The starting design was an antibody Fv set against a helix near the C terminus of its target, the group-specific protein from Bacillaceae (the sequence used may be one domain of it).

Target sequence: MKFYVASSFKNIPMVRAVTESLRAAGHRLTYDWTQNERASTAKDLERIGQDEKRAILEADVVIVLLPGGKGTHVELGIALAWEKSIYLYSKVPLSLNDSTTFYHLPEIRHITGGLDEFLLLINNHYTYQEASYEQH

Starting design: VH: EVKLLESGPGLVAPSESLSITCTISGFSFDRHAISWIRQPPGKGLEWLGVILGNKYAAFNSLFKSRLSITRDNSKSQVFLEMDSLQTDDTAMYYCAKLVLTTEGNYWGQGTSVTVSS VL: EIVMTQSPKFMSTSIGDRVNITCKATQNIKKDLTWYQQKPGQSPQALIFLASKRHTGVPARFTGSGSGTDFTLTINNVKSEDLADYFCLQQSSVSFTFGSGTKLEIK

Here is the predicted structure of the unmutated complex.
């Protein structure tokens, strides 16, 4: 499957660990925003935003790693509107004060606990797309 | 054509160990999760565990202390080992590729294991 | 561990009837449920994935419904080839759990 990872820049190590694990299982990242330098111009922000929007549209699965930032929650909203499969991960259970109404929508798979268990769950849900099934 | 084929000992004495091999063809073996399931005669299905392509494994907690699941990607094989067998471990043992979100669920035909003296 | 309570355990029905088989989960599993058919002497075959989506080749008379904790497999216009055991599988946790099964017999 094709996947996109939404999180804050403070979570880049976790984003890369998730990405590496899913790539090792044969899944394809639609856009690696962790390789971007901090944007310094409005034009850079526009380009990055267009790339992120396109990457979410292309994805089969959107993975949200909490805690997130402003951009993370925009990406969650885009994924919800386009009816993507959404996995929302947090290391510990969230209090009501730390969550938004959108986290509680029935279409969101909210997972708390160990990251290894979260990755095992995703790999149990999705299979590698064989080369005979590729659409290029 | 995707195929999964179990091969096991057939008969095992009580307190001995079980070893079953699942041989897989028809897809990129090293990228797929493989589950083990058993079915006692006339009874339901019991999920035993799973091994990922990266060799990370998880087990049903009821069996965890007795189970080992390993894989040899070069031979397209997954191995189930179970210790301390008793007569209630008599069952048909299956390997399977289980998928939630798409089609592509494949089961082997199973191998019968009888635990008897 | 998520326990799946399946009912009925046994059902005898007539050709043309409508049959409902239920699974209840001890926790919210969203739609992370697969229905299986196991004909005598065969391995299980998946009928329904994600609670309600039919696999290719599965007759339209098989339908799945429900979400959260309560799930139903409905067989409309039962046919003789539907003689089988039926199982649900929860796939919401890392440890999968099968329902206890329903044996369907045709009068």

All structures and binding changes described here are computed predictions rather than experimental observations. Antibody residues are marked HC (heavy chain) or LC (light chain) and numbered sequentially along each chain; unmarked residues belong to the target.

HC L52, HC Y56, LC V94 and LC F96 lay along the helix, between D116 and N124. HC T101 and HC L100 hydrogen-bonded to the backbone of H125 at its end, and the first HC loop met the tail beyond, from T127 to E130. On a neighbouring strand, R109 formed a salt bridge with LC D32. Each candidate was made from the incumbent, the best design so far, and compared with it.

The first candidate, HC A58I, was predicted to bind worse. The alanine, in CDR-H2, had only grazed L120, and with isoleucine the complex could not be modelled reliably. A branched side chain may have been too bulky there, although no contacts were available to confirm it.

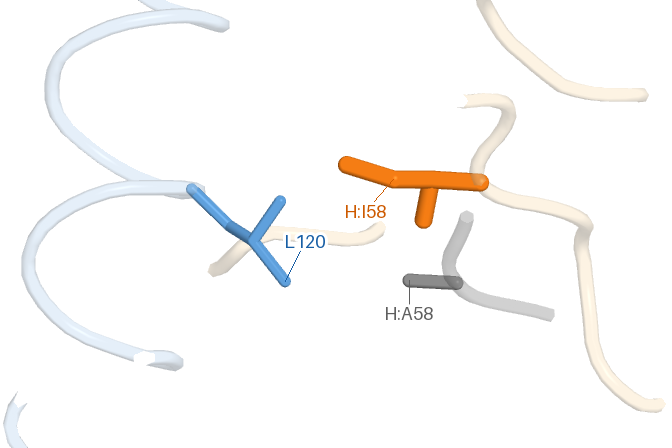
HC A58I near target L120, with the old side chain in gray, the new one in orange and target residues in blue, as in every close-up. The close-ups each come from a single predicted structure, whose polar contacts are dashed; some don't hold up in repeat predictions, and the text doesn't count them.

HC S28D/LC L50I was also expected to be a weaker binder. HC S28 had rested against Y128 and hydrogen-bonded to E130, while LC L50 only brushed R109. An aspartate beside E130 could be repelled, but the candidate had no dependable structure, and neither mutation was tested alone.

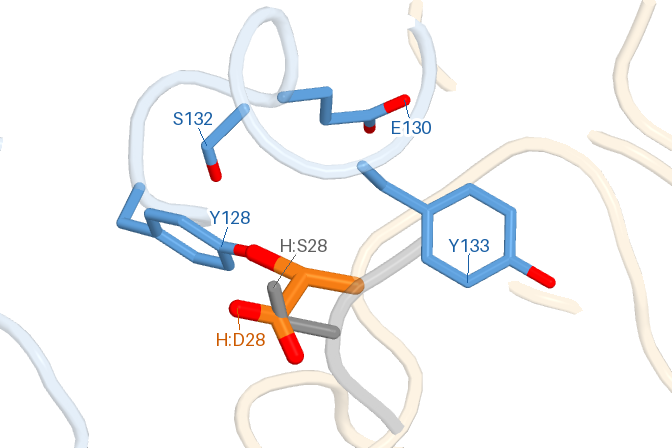
HC S28D with target Y128, E130, S132 and Y133.

With HC T101S, predicted binding was again worse. This CDR-H3 threonine had bonded to the backbone of H125 and nestled against H125 and Y126. Serine keeps the hydroxyl but lacks the methyl group, which may have supplied packing or held the hydroxyl in position. The mutant's placement was too uncertain to tell.

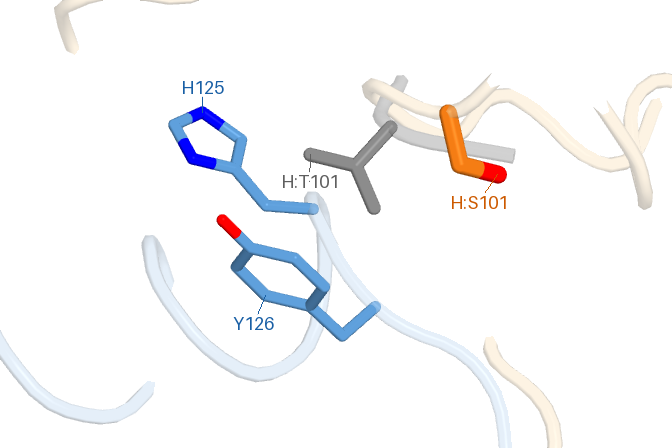
HC T101S with target H125 and Y126.

HC K97G/LC S92D was predicted to bind about as well as the incumbent. Glycine gave up the lysine's hydrogen bond to T127, and LC position 92 stayed marginal. Contacts with E130 disappeared, while HC H32, HC A58 and LC F96 gained packing, so losses and gains may have cancelled. The starting design was kept.

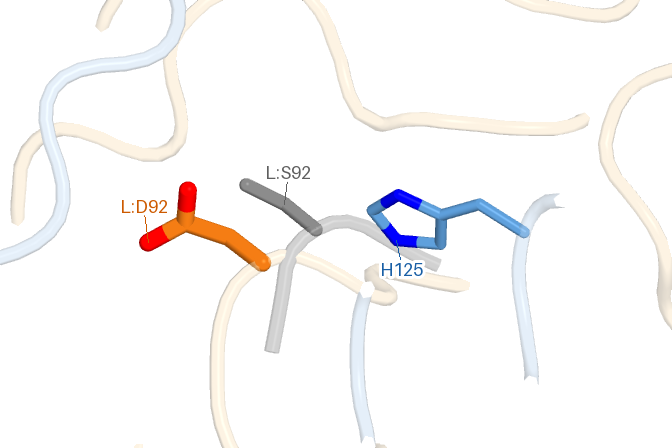
LC S92D beside target H125.

The single mutation HC L52A was predicted to bind far better. The CDR-H2 leucine had pressed against L120 and N123, which alanine hardly reached. Yet HC Y56 now met E117, HC V99 met Y126, and the backbone hydrogen bond of HC L100 moved from H125 to N124. The leucine had probably propped the antibody away from the helix: a residue can make contacts and still obstruct a better fit. This candidate became the incumbent.

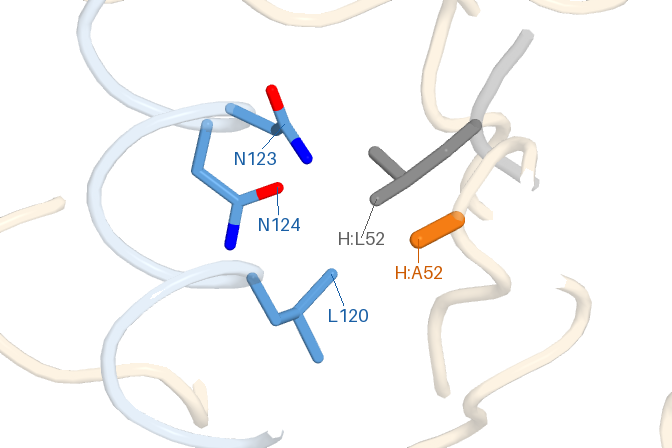
HC L52A with target L120, N123 and N124.

HC Y56D/HC L100V was expected to be a much weaker binder. The tyrosine had covered D116, E117 and L120, whereas aspartate scarcely touched L120 and brought negative charge toward an acidic patch. Valine kept contact with H125, but the backbone bond to N124 was lost, as were contacts with P106, Y126 and E130 elsewhere. Either mutation could have contributed.

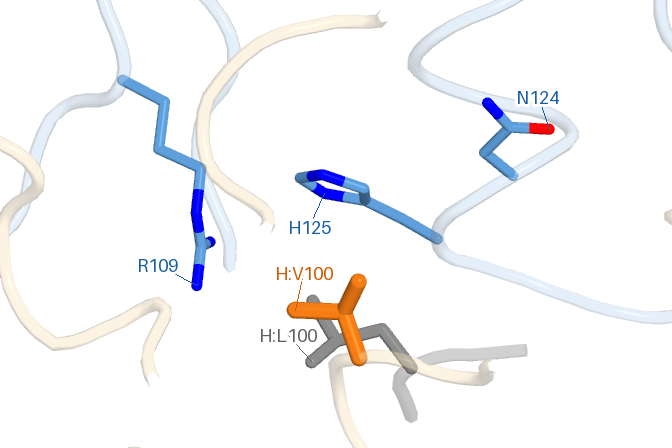
HC L100V with target R109, N124 and H125.

For HC L100F/LC S93G, the prediction was worse binding. Phenylalanine still lay against H125, but its backbone bond reverted from N124 to H125, and the antibody's contacts along the tail were rearranged. LC position 93 only skimmed L121 before and after. The larger ring may have unseated CDR-H3, though its effect was not isolated.

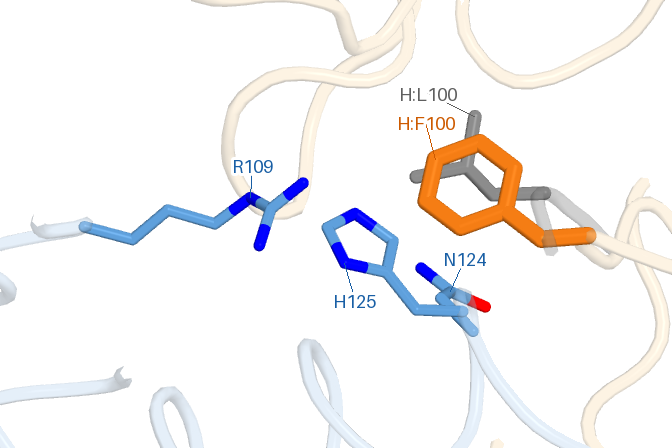
HC L100F with target R109, N124 and H125.

HC G104D/LC K30Y was predicted to bind better. In CDR-L1, the lysine had bonded to the backbone of P106 and I108 and touched R109. Tyrosine lay against I108 and R109 and bonded to the backbone of H110, plausibly offering the strand a broader surface without a positive charge near the arginine. HC D104 made slight contact with T127, where glycine had made no lasting contact. The credit could not be divided, and both mutations entered the incumbent.

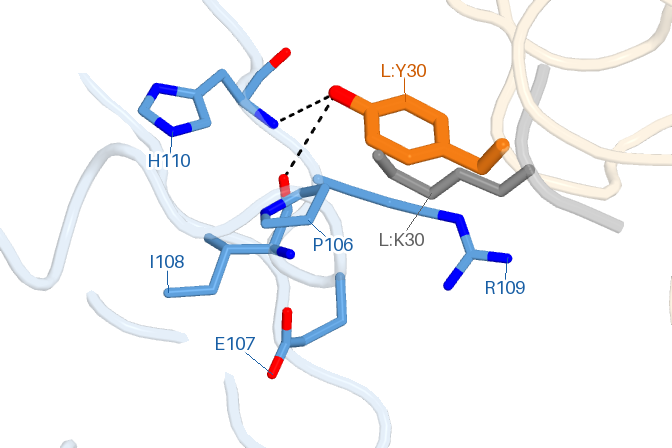
LC K30Y with target P106, E107, I108, R109 and H110.

HC R31Y/LC S93T left predicted binding essentially unchanged. The CDR-H1 arginine had leaned on A25 and Y128; tyrosine leaned on A24 and A25 instead, apparently trading one patch for another. LC T93 remained as peripheral to L121 as the serine. Neither mutation was retained.

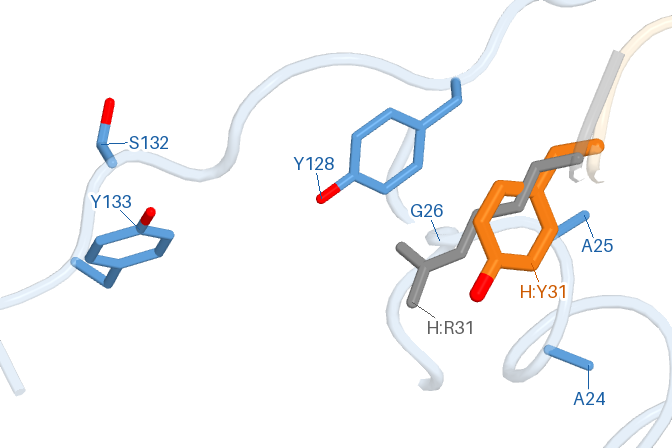
HC R31Y with target A24, A25, G26, Y128, S132 and Y133.

HC R31I, too, was expected to be neither a stronger nor a weaker binder, and was set aside. Isoleucine reproduced the arginine's contacts with A25 and Y128, suggesting that this position contributed nonpolar surface and had little need of a charge.

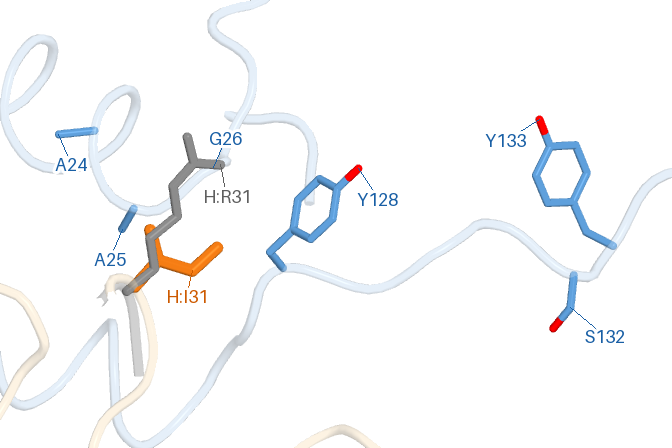
HC R31I with target A24, A25, G26, Y128, S132 and Y133.

Predicted binding held level with HC A58G, and the incumbent stood. Glycine, like alanine, sat at the fringe of L120. Together with the earlier isoleucine result, this suggested a position that tolerated small residues but gained little from the alanine's methyl group.

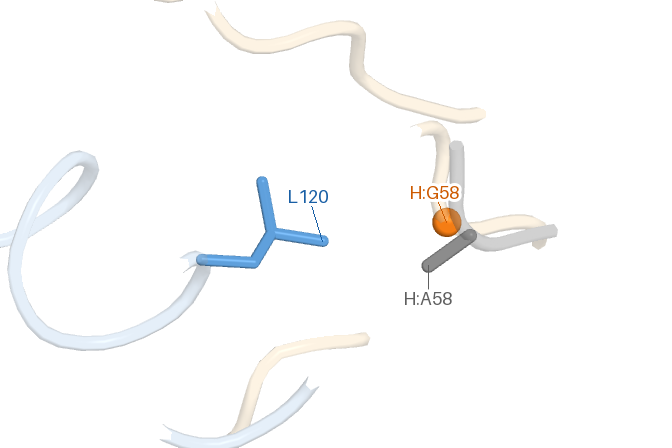
HC A58G near target L120.

LC D32S/LC V94I was predicted to bind comparably and was not adopted. Serine replaced the salt bridge to R109 with a hydrogen bond. In CDR-L3, valine had touched E117, L120 and L121, but isoleucine kept only L120. New hydrogen bonds to N124 from HC L98 and LC Q91, with packing between LC F96 and L121, may have compensated.

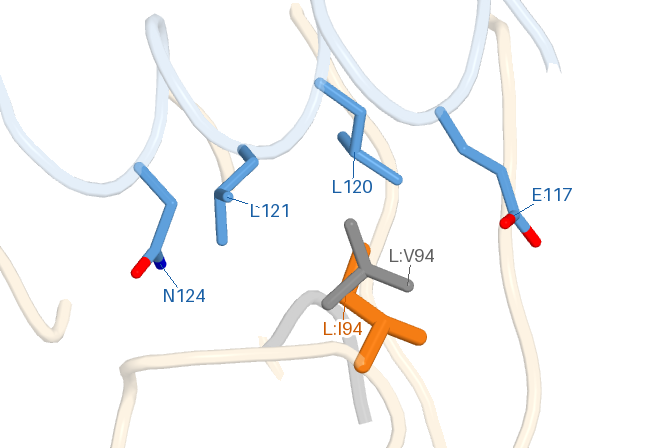
LC V94I with target E117, L120, L121 and N124.

HC R31Y/HC Y56F brought no clear change in predicted binding. HC Y31 left Y128 for A24, A25 and G26, and its backbone bonded to N123. Phenylalanine preserved the contacts of HC Y56 with D116, E117 and L120, implying that the ring mattered more than the hydroxyl. The incumbent remained.

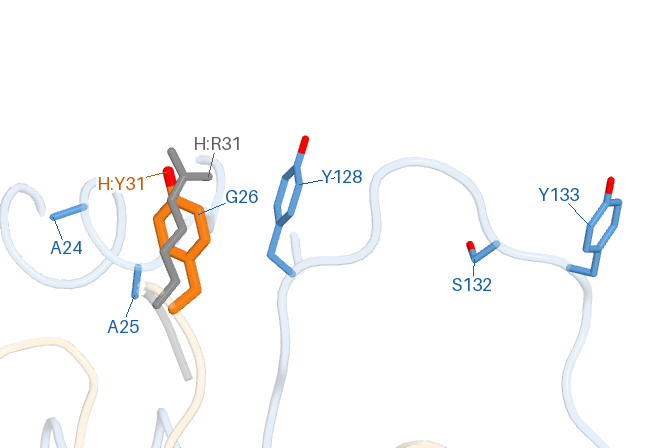
HC R31Y with target A24, A25, G26, Y128, S132 and Y133.

HC R31Y/LC D32I was predicted to bind far worse, and no trustworthy arrangement of the complex emerged. Because HC R31Y had been tolerated in other pairings, suspicion fell on LC D32I, though it was not tested alone. Unlike aspartate or serine, isoleucine could offer R109 neither a countercharge nor a side-chain hydrogen bond.

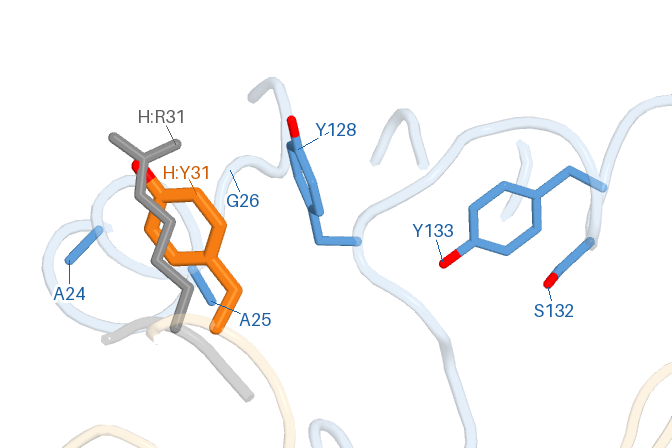
HC R31Y with target A24, A25, G26, Y128, S132 and Y133.

The candidate HC S28E/HC Y56F was expected to bind much as the incumbent did, and did not replace it. Glutamate exchanged the serine's contacts with Y128 for a hydrogen bond to Y133, while phenylalanine again covered the same stretch of helix. Negative charge at HC position 28 was thus tolerable here, so charge alone seemed an inadequate explanation of the earlier aspartate result.

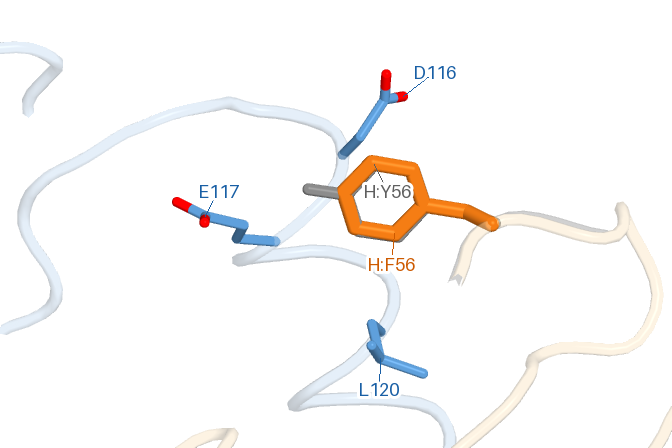
HC Y56F with target D116, E117 and L120.

A much weaker binder was predicted for HC R31L/HC L100F. Leucine kept the arginine's contacts with A25 and Y128. HC F100 still touched H125, but its backbone bond to N124 vanished, along with the backbone-to-backbone bond between HC T101 and H125 and the packing of HC H32 against Y128. Since other residues had been tolerated at HC position 31, the phenylalanine was the likelier cause.

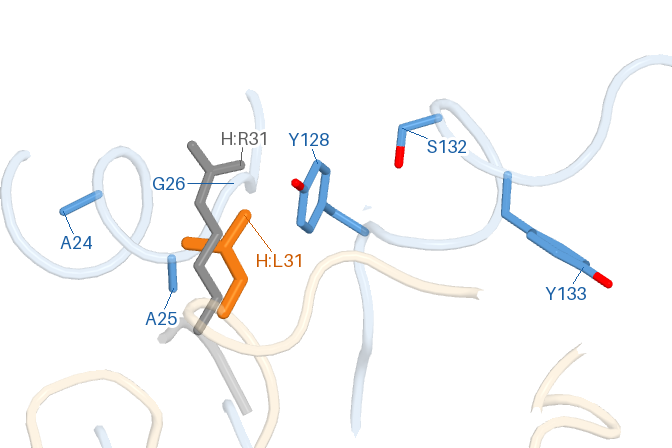
HC R31L with target A24, A25, G26, Y128, S132 and Y133.

HC A33N/HC V50M was predicted to bind better. The CDR-H1 alanine had hardly reached N124, whereas asparagine bonded to the backbone of L120 and rested against N123. In CDR-H2, methionine kept the valine's contact with L120 and extended to N124. HC L98 and LC Q91 gained hydrogen bonds to N124, and LC F96 met L121 as LC V94 withdrew from L120 and L121. The longer side chains plausibly fitted the helix more closely, though their separate effects were unknown. Both were carried forward.

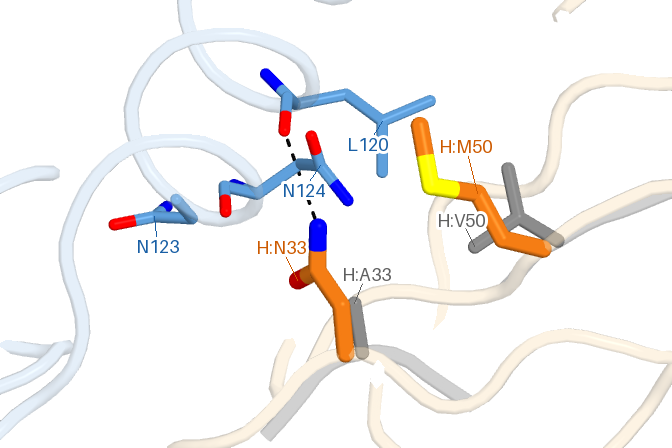
HC A33N/HC V50M with target L120, N123 and N124.

That candidate was the best overall, carrying HC A33N/HC V50M/HC L52A/HC G104D/LC K30Y. It was predicted to bind far better than the starting design, and its interface was modelled with confidence.

Final design: VH: EVKLLESGPGLVAPSESLSITCTISGFSFDRHNISWIRQPPGKGLEWLGMIAGNKYAAFNSLFKSRLSITRDNSKSQVFLEMDSLQTDDTAMYYCAKLVLTTEDNYWGQGTSVTVSS VL: EIVMTQSPKFMSTSIGDRVNITCKATQNIYKDLTWYQQKPGQSPQALIFLASKRHTGVPARFTGSGSGTDFTLTINNVKSEDLADYFCLQQSSVSFTFGSGTKLEIK

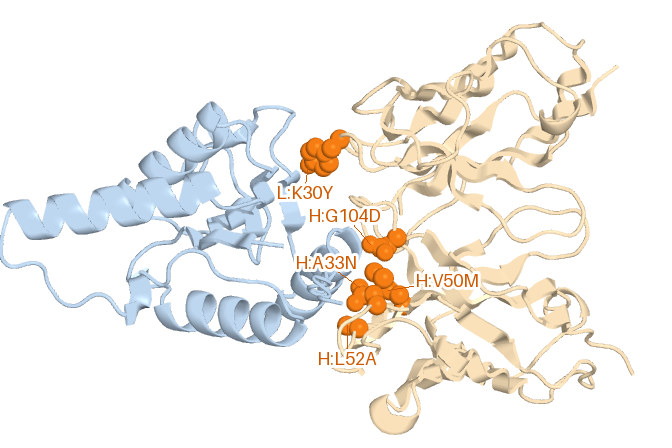
The final complex, with the target in pale blue, the antibody in pale orange and side chains that differ from the start as orange spheres.

The predictions favored a binder seated closely on the helix from D116 to H125. That meant a small residue at HC 52, the clearest single lesson, with a small one also at HC 58 and an aromatic ring at HC 56 over D116, E117 and L120. Asparagine at HC 33 and methionine at HC 50 were favored as a pair. In CDR-H3, HC L100 and HC T101 secured the end of the helix through backbone hydrogen bonds to N124 and H125.

On the strand, the predictions favored a polar partner for R109 at LC 32. They also favored tyrosine at LC 30 together with aspartate at HC 104, which in the final design reached T127 and Q129 in the tail. HC 31 accepted varied side chains without predicted gain. The changes to avoid were bulk at HC 52 or HC 58 and serine at HC 101, and, on the less certain evidence of paired mutations, aspartate at HC 56, replacement of HC L100 by valine or phenylalanine, and a nonpolar residue at LC 32.